# Substitutions in a helical minibinder against a cyclophilin TM1367-like protein

The binder covers a surface where β-strands present two tryptophans, a tyrosine and several charged side chains, bordered by loops and a short helical segment. This surface belongs to a cyclophilin TM1367-like domain-containing protein from unclassified Pelagibacteraceae. All structures are computed, and every statement about binding rests on a predicted interface rather than a measurement.

Target sequence: MSILIKCIYFVIMKLLVNNKTIDISLLDTKTAHIISKSIEFSSLISTWGDEIYFKTPIKGIKLEENARDTMEFGEIAYWVEGNSIAIGFGKTPASINKEIRLVSKVNIWAKFDTKNNNIDFFKSIQEGSLIKLIN

Starting binder, 82 residues: NQEEEEEVLSEEEFIKKMEKIIKAAMERMMRRMQRAAEESGQMTEEEQEEMMELYIEEIEFFLLRLMLLYQRYEERRRRRQQ

Backbone model:
């Protein structure tokens, strides 16, 4: 008799921006799977109120059934129309109240720890800053 | 999530909001372009072309966001008038 023990491993990737390394944990989504196979790459930050986003070289990501146009701080989104990764940390031009609202529905594909990576850090990120997505 | 009901901006108010967003983005882009111009004497022609392509892509995505923002505004306005 043999017992097969299956270990589940989280794939942890990193964002590097402004000399800080942010550990991110992938969700079990098709978007996360595709992105994890497409790294490593770098890009330049764009801002949109209290949202940063950056273009990716990734192709083929489609909107998932559970996509939504709001997100929580600590989540990482994929904006399909712009082939961009997005992180919201407060009000955007699309927000009505205090919610983090995006211009369109997005796929949530990863998360980061908000205790170690606070809103003030994200507010400090300037347009044009280099960001890298690495293993 | 359901949208909270709130007053929809008038068209004039919304246009002014878009103008502020555009003005701020143009100012940020112009500052980046000015800094890049100060450094261009140290860049190859290929590097300058790559930089220009990046600026163009950023403008395209910014315009897409403006279009989507306007579409959201129109939808909210239409619903309010029902």
């Amino acid at each position: 008799m043999s017992i097969l023990i299956k270990c589940i491993y989280f794939v942890i990737m990193k964002l590097l921006v402004n000399n800080k390394t942010i550990d991110i944990s992938l969700l079990d989504t098709k978007t996360a799977h595709i992105i994890s196979k497409s790294i490593e790459f770098s890009s330049l930050i764009s801002t949109w109120g209290d949202e940063i986003y950056f273009k990716t070289p990734i192709k083929g990501i489609k909107l998932e059934e559970n996509a939504r146009d709001t997100m929580e701080f600590g989540e990482i989104a994929y904006w399909v129309e712009g082939n961009s990764i997005a992180i919201g940390f407060g009000k955007t031009p699309a927000s009505i109240n205090k919610e983090i609202r995006l211009v369109s529905k997005v796929n949530i594909w990863a998360k980061f720890d908000t205790k170690n990576n606070n809103i003030d850090f994200f507010k400090s990120i300037q347009e044009g800053s280099l960001i890298k997505l690495i293993n | 999530n359901q949208e909270e009901e709130e007053e929809v901006l008038s068209e004039e108010e919304f246009i002014k909001k878009m103008e502020k967003i555009i003005k701020a983005a143009m100012e940020r882009m112009m500052r980046r372009m000015q800094r890049a111009a100060e450094e261009s004497g140290q860049m190859t022609e290929e590097e300058q072309e790559e930089m220009m392509e990046l600026y163009i892509e950023e403008i395209e995505f910014f315009l897409l966001r403006l279009m989507l923002l306007y579409q959201r505004y129109e939808e909210r306005r239409r619903r309010r008038q029902q």

The binder's second helix lies across target Trp48, Tyr53, Trp79 and Val103, while its first helix reaches target Pro93 and Glu127. Each round alters the current lead, initially the starting binder, and is compared with it. Substituted positions always belong to the binder.

1. Glu49→Ala/Leu68→Gln. Glu49 has no steady target contact, while Leu68 rests against target Trp79 and Val103. The modelled interface deteriorates. Gln68 keeps the valine contact but trades packing on the tryptophan for a hydrogen bond, and binder Arg28 gains a hydrogen bond to target Thr47. Lost nonpolar contact may be the cost, although Ala49 could contribute.

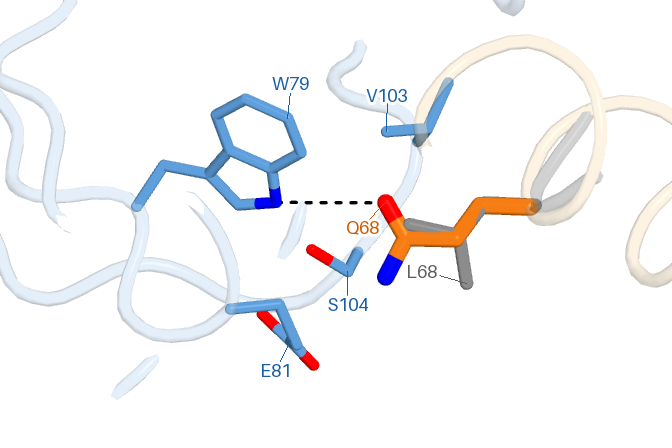
Leu68→Gln beside target Trp79 and Val103, with the old side chain gray, the new one orange and target residues blue. Here and below, any dashes link polar atoms that lie close in one sampled model; some don't hold up in repeat predictions, and the text doesn't count them.

2. Glu4→Asp/Arg28→Lys/Leu66→His. Glu4 grazes target Ile96 and Asn97, Arg28 forms a salt bridge with target Glu127, and Leu66 lies on target Trp48. The modelled interface deteriorates sharply, and no reliable binding arrangement is predicted. Shortening the basic side chain or placing a polar ring against the tryptophan could be responsible.

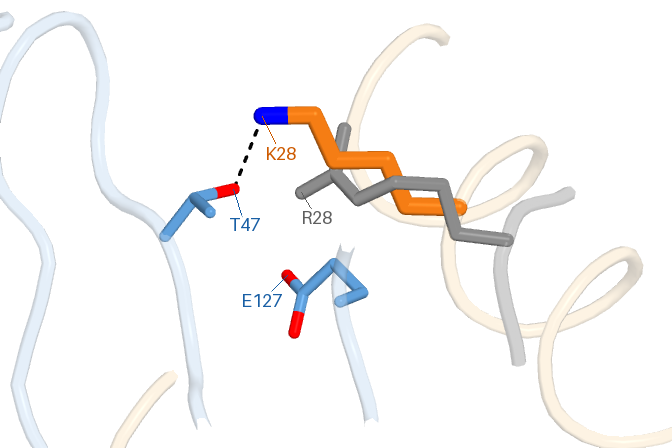
Arg28→Lys with target Thr47 and Glu127.

3. Ser10→Thr/Arg65→Lys. Ser10 is a loop residue without steady target contact. Arg65 sits among target Trp48, Tyr53, Trp79 and Val103 and pairs with target Glu51. The modelled interface improves, and this design becomes the current lead. Lys65 retains all these partners, and Thr10 makes no lasting contact. The slimmer lysine may fit the aromatic pocket more easily, but the contacts do not explain the gain.

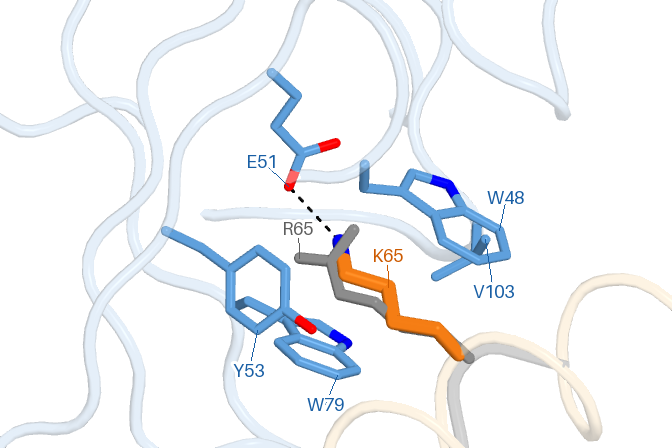
Arg65→Lys among target Trp48, Glu51, Tyr53, Trp79 and Val103.

4. Arg28→Lys/Tyr55→Phe/Leu68→Gln. Arg28 pairs with target Glu127, Tyr55 has no steady target partner, and Leu68 touches target Trp79 and Val103. A large deterioration of the modelled interface follows. The binder cannot be placed with confidence, so no specific lost contact can be blamed.

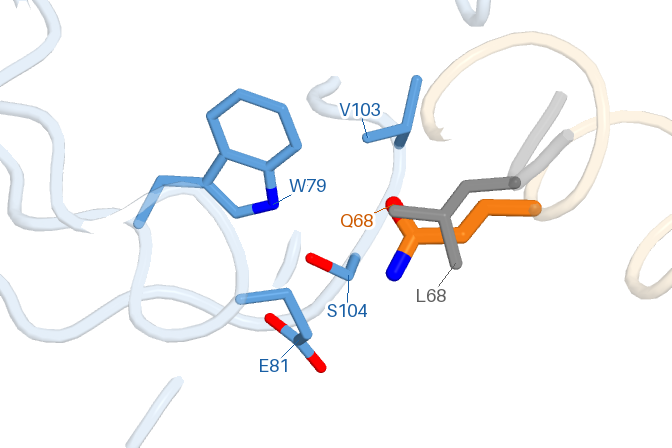
Leu68→Gln near target Trp79 and Val103.

5. Tyr55→Phe/Leu64→Ile. Tyr55 makes no lasting target contact, whereas Leu64 lies against target Trp79 and Glu81. The modelled interface deteriorates severely. Ile64 keeps only the tryptophan, Phe55 gains no partner, and binder Arg72 loses contact with target Val103. These modest changes do not readily account for so large a decline.

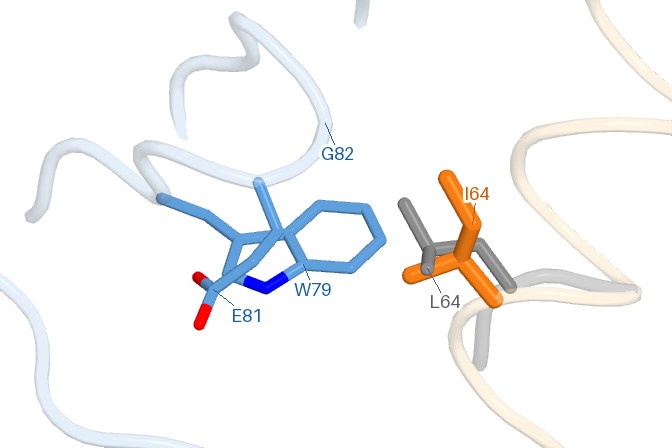
Leu64→Ile beside target Trp79, Glu81 and Gly82.

6. Leu68→Tyr/Leu69→Met/Arg72→Glu. Leu68 covers target Trp79 and Val103, and Leu69 covers target Trp48, Pro93 and Ala94. Arg72 forms a salt bridge with target Asp69 and touches target Val103 and the like-charged Arg101. The modelled interface deteriorates greatly, leaving no dependable placement. Reshaping both leucines may spoil the packing, and Glu72 could repel the target aspartate.

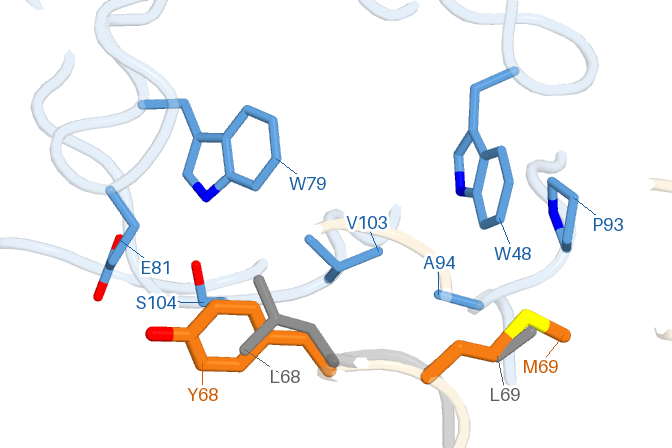
Leu68→Tyr/Leu69→Met with target Trp48, Trp79, Pro93, Ala94 and Val103.

7. Lys17→Ser/Arg32→His/Phe61→His. Lys17 rests on target Pro93 and hydrogen-bonds to its backbone. Arg32 touches target Glu127 and Gly128, and Phe61 touches target Lys55 and Gly82. Here the modelled interface deteriorates sharply, with no trustworthy complex predicted. Serine is probably too short to replace the lysine, and the histidines may weaken packing on both helices.

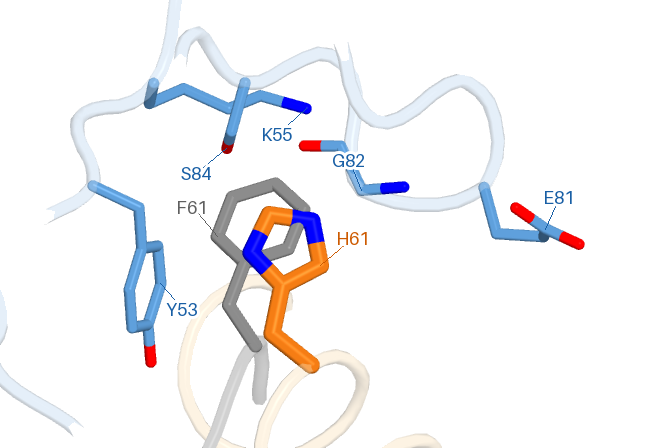
Phe61→His near target Tyr53, Lys55 and Gly82.

8. Met51→Ile/Leu64→Ile. Met51 has no steady target contact, and Leu64 meets target Trp79 and Glu81. The modelled interface is essentially unchanged, and the current lead stays. Ile64 again loses the glutamate, but binder Leu68 now touches it. Isoleucine can evidently be tolerated here, which casts suspicion on Phe55, or its pairing with Ile64, in round 5.

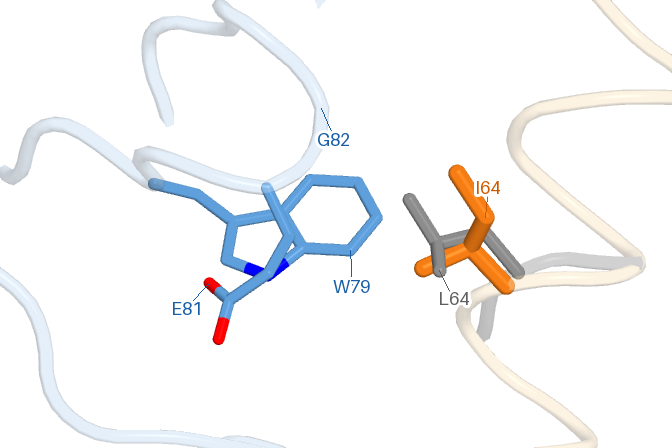
Leu64→Ile with target Trp79 and Glu81.

9. Arg35→Asn/Phe61→Leu/Arg72→Leu. Arg35 brushes target Glu127, and Phe61 lies on target Lys55 and Gly82. Arg72 pairs with target Asp69 and touches target Val103 and Arg101. The modelled interface improves, and all three substitutions pass into the current lead. Leu61 keeps its predecessor's partners and adds target Tyr53, Asn35 has no steady partner, and Leu72 only grazes target Ala94. Binder Arg76 gains a hydrogen bond to the Ala94 backbone, although it also approaches Arg101. Better packing and this new bond may outweigh the lost salt bridge, but no substitution can be credited alone.

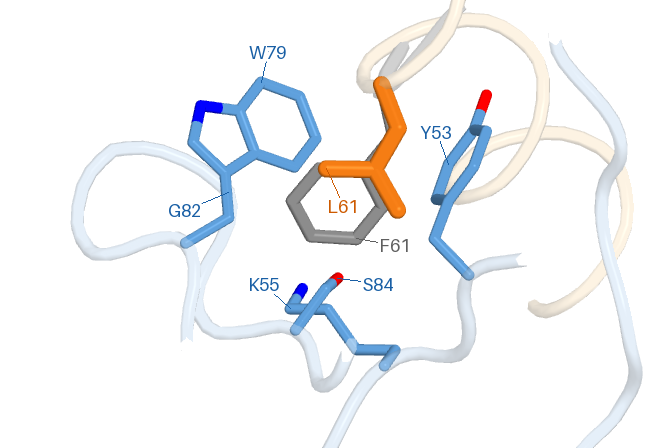
Phe61→Leu beside target Tyr53, Lys55 and Gly82.

10. Val8→Pro/Leu61→Pro/Leu68→Gln. Val8 has no steady target partner. Leu61 touches target Tyr53, Lys55 and Gly82, and Leu68 touches target Trp79 and Val103. The result is a large deterioration of the modelled interface. Pro61 contacts Lys55 and Trp79 but loses Tyr53 and Gly82, while Gln68 retains only Val103. Proline lacks a backbone amide hydrogen, so it may distort the helix as well as thinning the packing.

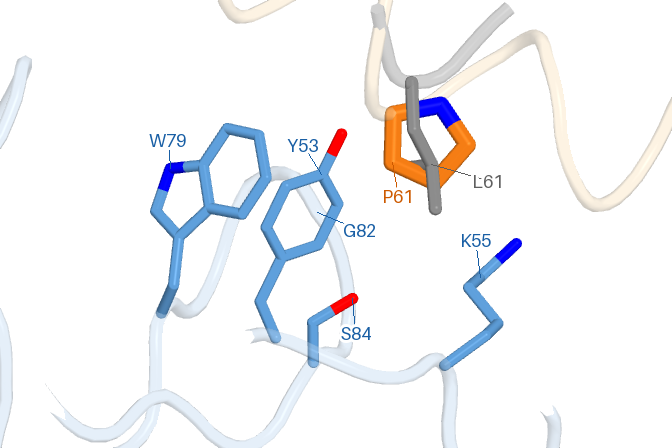
Leu61→Pro with target Tyr53, Lys55, Trp79 and Gly82.

11. Glu19→Ala/Leu68→Gln/Arg77→Val. Of the old residues, only Leu68 steadily touches the target, at Trp79 and Val103. The modelled interface holds about level, and the current lead is retained. Gln68 keeps both contacts and hydrogen-bonds to target Trp79 and Ser104. Unlike in round 1, the polar bonds supplement the packing, which may explain the tolerance.

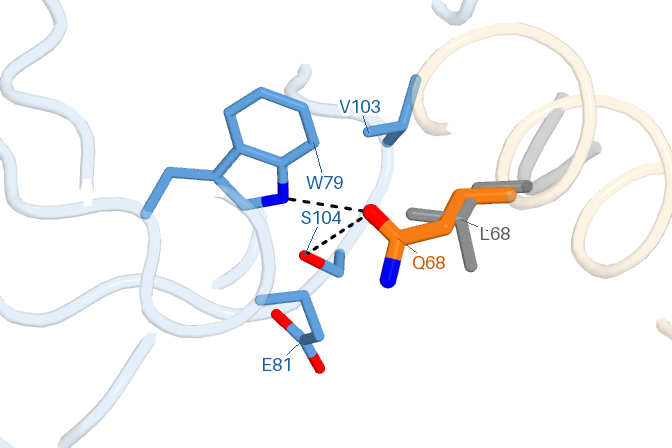
Leu68→Gln beside target Trp79, Val103 and Ser104.

12. Glu7→Pro/Met29→Lys/Leu61→Pro. Glu7 and Met29 lack steady target contacts, while Leu61 meets target Tyr53, Lys55 and Gly82. The modelled interface deteriorates. Binder Lys29 and Arg32 both gain salt bridges to target Glu127, and binder Glu6 reaches target Asn97. These additions apparently fail to offset Pro61, which again loses the tyrosine and glycine.

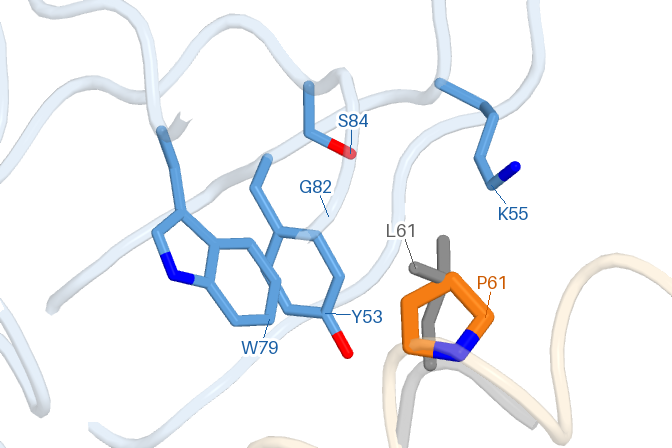
Leu61→Pro near target Tyr53, Lys55 and Gly82.

13. Glu5→Asp/Leu61→Pro/Leu68→Gln. Glu5 rests on target Asn97, Leu61 on target Tyr53, Lys55 and Gly82, and Leu68 on target Trp79 and Val103. Deterioration of the modelled interface follows. Asp5 loses its partner, Pro61 shifts to Lys55 and Trp79, and binder Leu64 leaves target Glu81. Hydrogen bonds from Gln68 to target Trp79 and Ser104, and a salt bridge from binder Glu60 to Lys55, seem insufficient compensation.

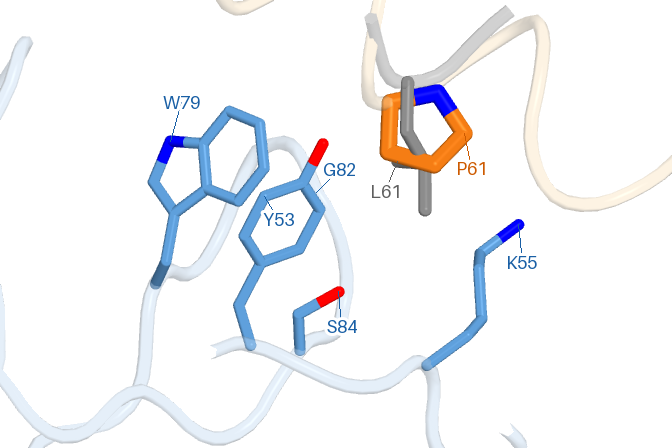
Leu61→Pro alongside target Tyr53, Lys55 and Trp79.

14. Glu5→Met/Lys17→Glu/Leu68→Val. Glu5 touches target Asn97, Lys17 hydrogen-bonds to the backbone of target Pro93, and Leu68 spans target Trp79 and Val103. The modelled interface deteriorates steeply. Met5 and Glu17 have no steady contacts, and the shorter Val68 reaches only Val103, although binder Arg28 gains a hydrogen bond to target Thr47. Glutamate cannot donate the lysine's hydrogen bond, probably one of several losses that add up.

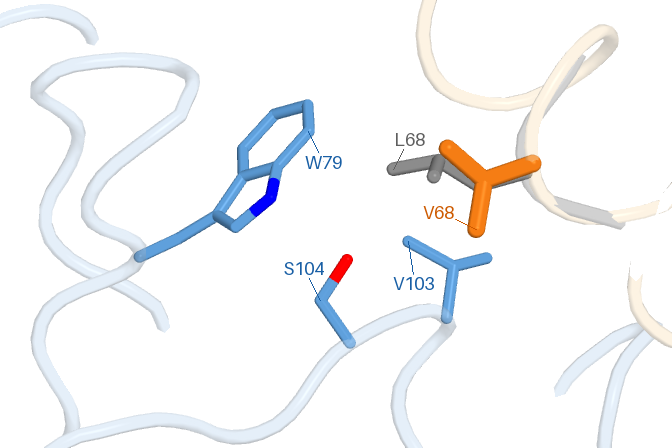
Leu68→Val with target Trp79, Val103 and Ser104.

15. Arg28→Lys/Leu61→Pro. Arg28 forms a salt bridge with target Glu127, and Leu61 lies against target Tyr53, Lys55 and Gly82. With this pair, the modelled interface deteriorates. Lys28 touches the glutamate without the salt bridge, and Pro61 contacts only target Trp79. Both losses plausibly matter, despite a new salt bridge between binder Glu60 and target Lys55.

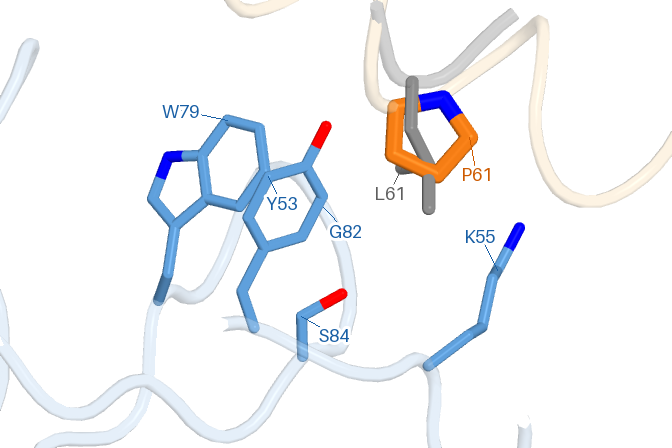
Leu61→Pro amid target Tyr53, Lys55, Trp79 and Gly82.

16. Leu61→Pro/Leu68→Gln. Leu61 covers target Tyr53, Lys55 and Gly82, and Leu68 covers target Trp79 and Val103. The modelled interface deteriorates relative to the current lead. Gln68 makes the same contacts as in the neutral round 11, so the likelier cause is Pro61, which touches only Lys55 and Trp79.

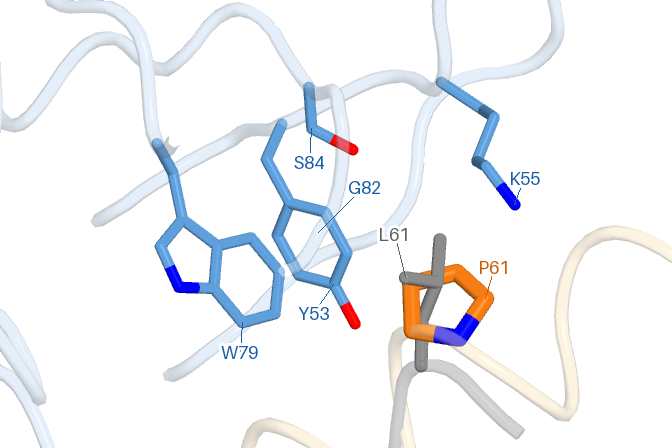
Leu61→Pro next to target Tyr53, Lys55 and Trp79.

17. Glu58→Tyr/Lys65→Arg/Leu68→Phe. Glu58 skims target Ser46, Lys65 pairs with target Glu51 in the aromatic pocket, and Leu68 touches target Trp79 and Val103. Together these make the modelled interface deteriorate. Tyr58 gains a hydrogen bond to target Glu127, and Arg65 keeps the lysine's partners. Phe68 contacts target Glu81, Val103 and Ser104 but loses Trp79. That loss may contribute, as may the return to arginine, which would agree with round 3.

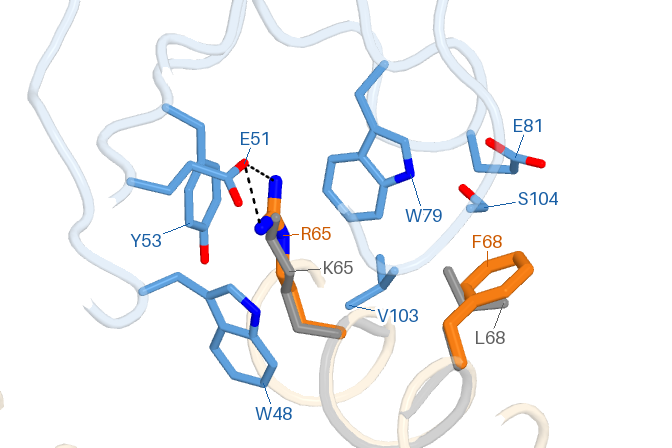
Lys65→Arg/Leu68→Phe with target Trp48, Glu51, Tyr53, Trp79 and Val103.

18. Glu6→Lys/Leu64→Phe/Leu66→Gln. Glu6 has no steady target contact, Leu64 meets target Trp79 and Glu81, and Leu66 lies on target Trp48. The modelled interface deteriorates severely. Phe64 keeps both partners, but Gln66 replaces packing on Trp48 with a hydrogen bond, and binder Ile21 also loses that ring. Uncovering the tryptophan is a plausible cause, consistent with round 2.

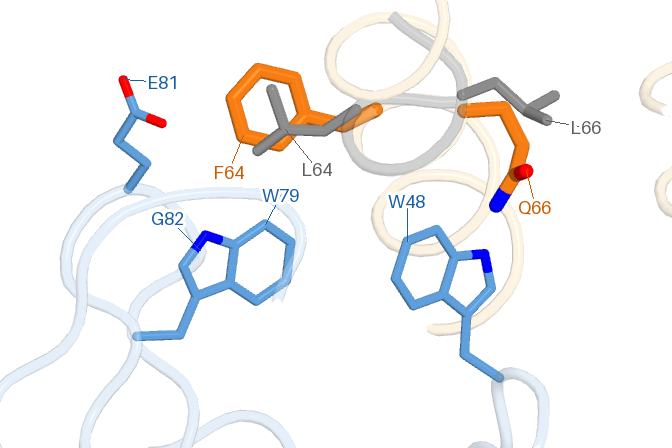
Leu64→Phe/Leu66→Gln beside target Trp48, Trp79 and Glu81.

The best design overall comes from round 9 and carries Ser10→Thr/Arg35→Asn/Phe61→Leu/Arg65→Lys/Arg72→Leu. Its modelled interface is confidently predicted and improves on that of the starting binder.

Final binder: NQEEEEEVLTEEEFIKKMEKIIKAAMERMMRRMQNAAEESGQMTEEEQEEMMELYIEEIELFLLKLMLLYQLYEERRRRRQQ

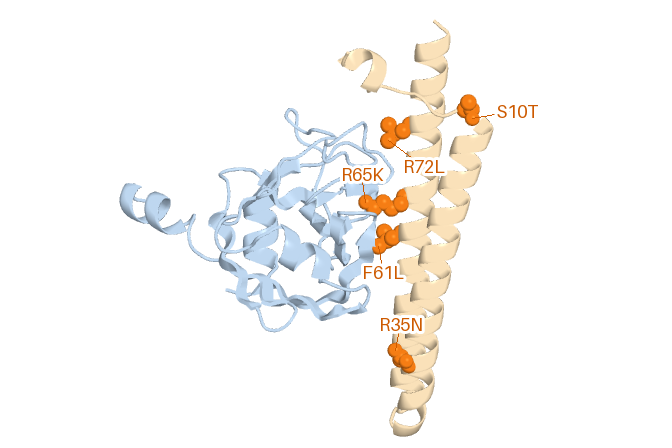
The final complex, with the target pale blue, the binder pale orange and side chains that differ from the start as orange spheres.

The predictions favor a binder that sets a positive charge into the target's aromatic pocket and surrounds it with nonpolar side chains. Binder Lys65 supplies the charge, reaching target Glu51 between Trp48, Tyr53 and Trp79. Binder Ile21, Phe62, Leu66 and Leu69 cover target Trp48, binder Leu64 and Leu68 cover target Trp79, and binder Leu61 reaches target Tyr53. Isoleucine at 64 and glutamine at 68 can be tolerated, but neither shows an advantage. At the edges, the favored designs keep Lys17 as a hydrogen-bond donor to target Pro93 and Arg28 as a partner for target Glu127, whereas the salt bridge from binder position 72 appears dispensable.

The predictions disfavor designs with proline at binder position 61, polar residues at 66, serine or glutamate at 17, lysine at 28 or, for unclear reasons, phenylalanine at 55. Each was tested only alongside other substitutions, so these preferences are inferences. Across the series, added hydrogen bonds and salt bridges do not appear to repay lost packing on the target's aromatic rings.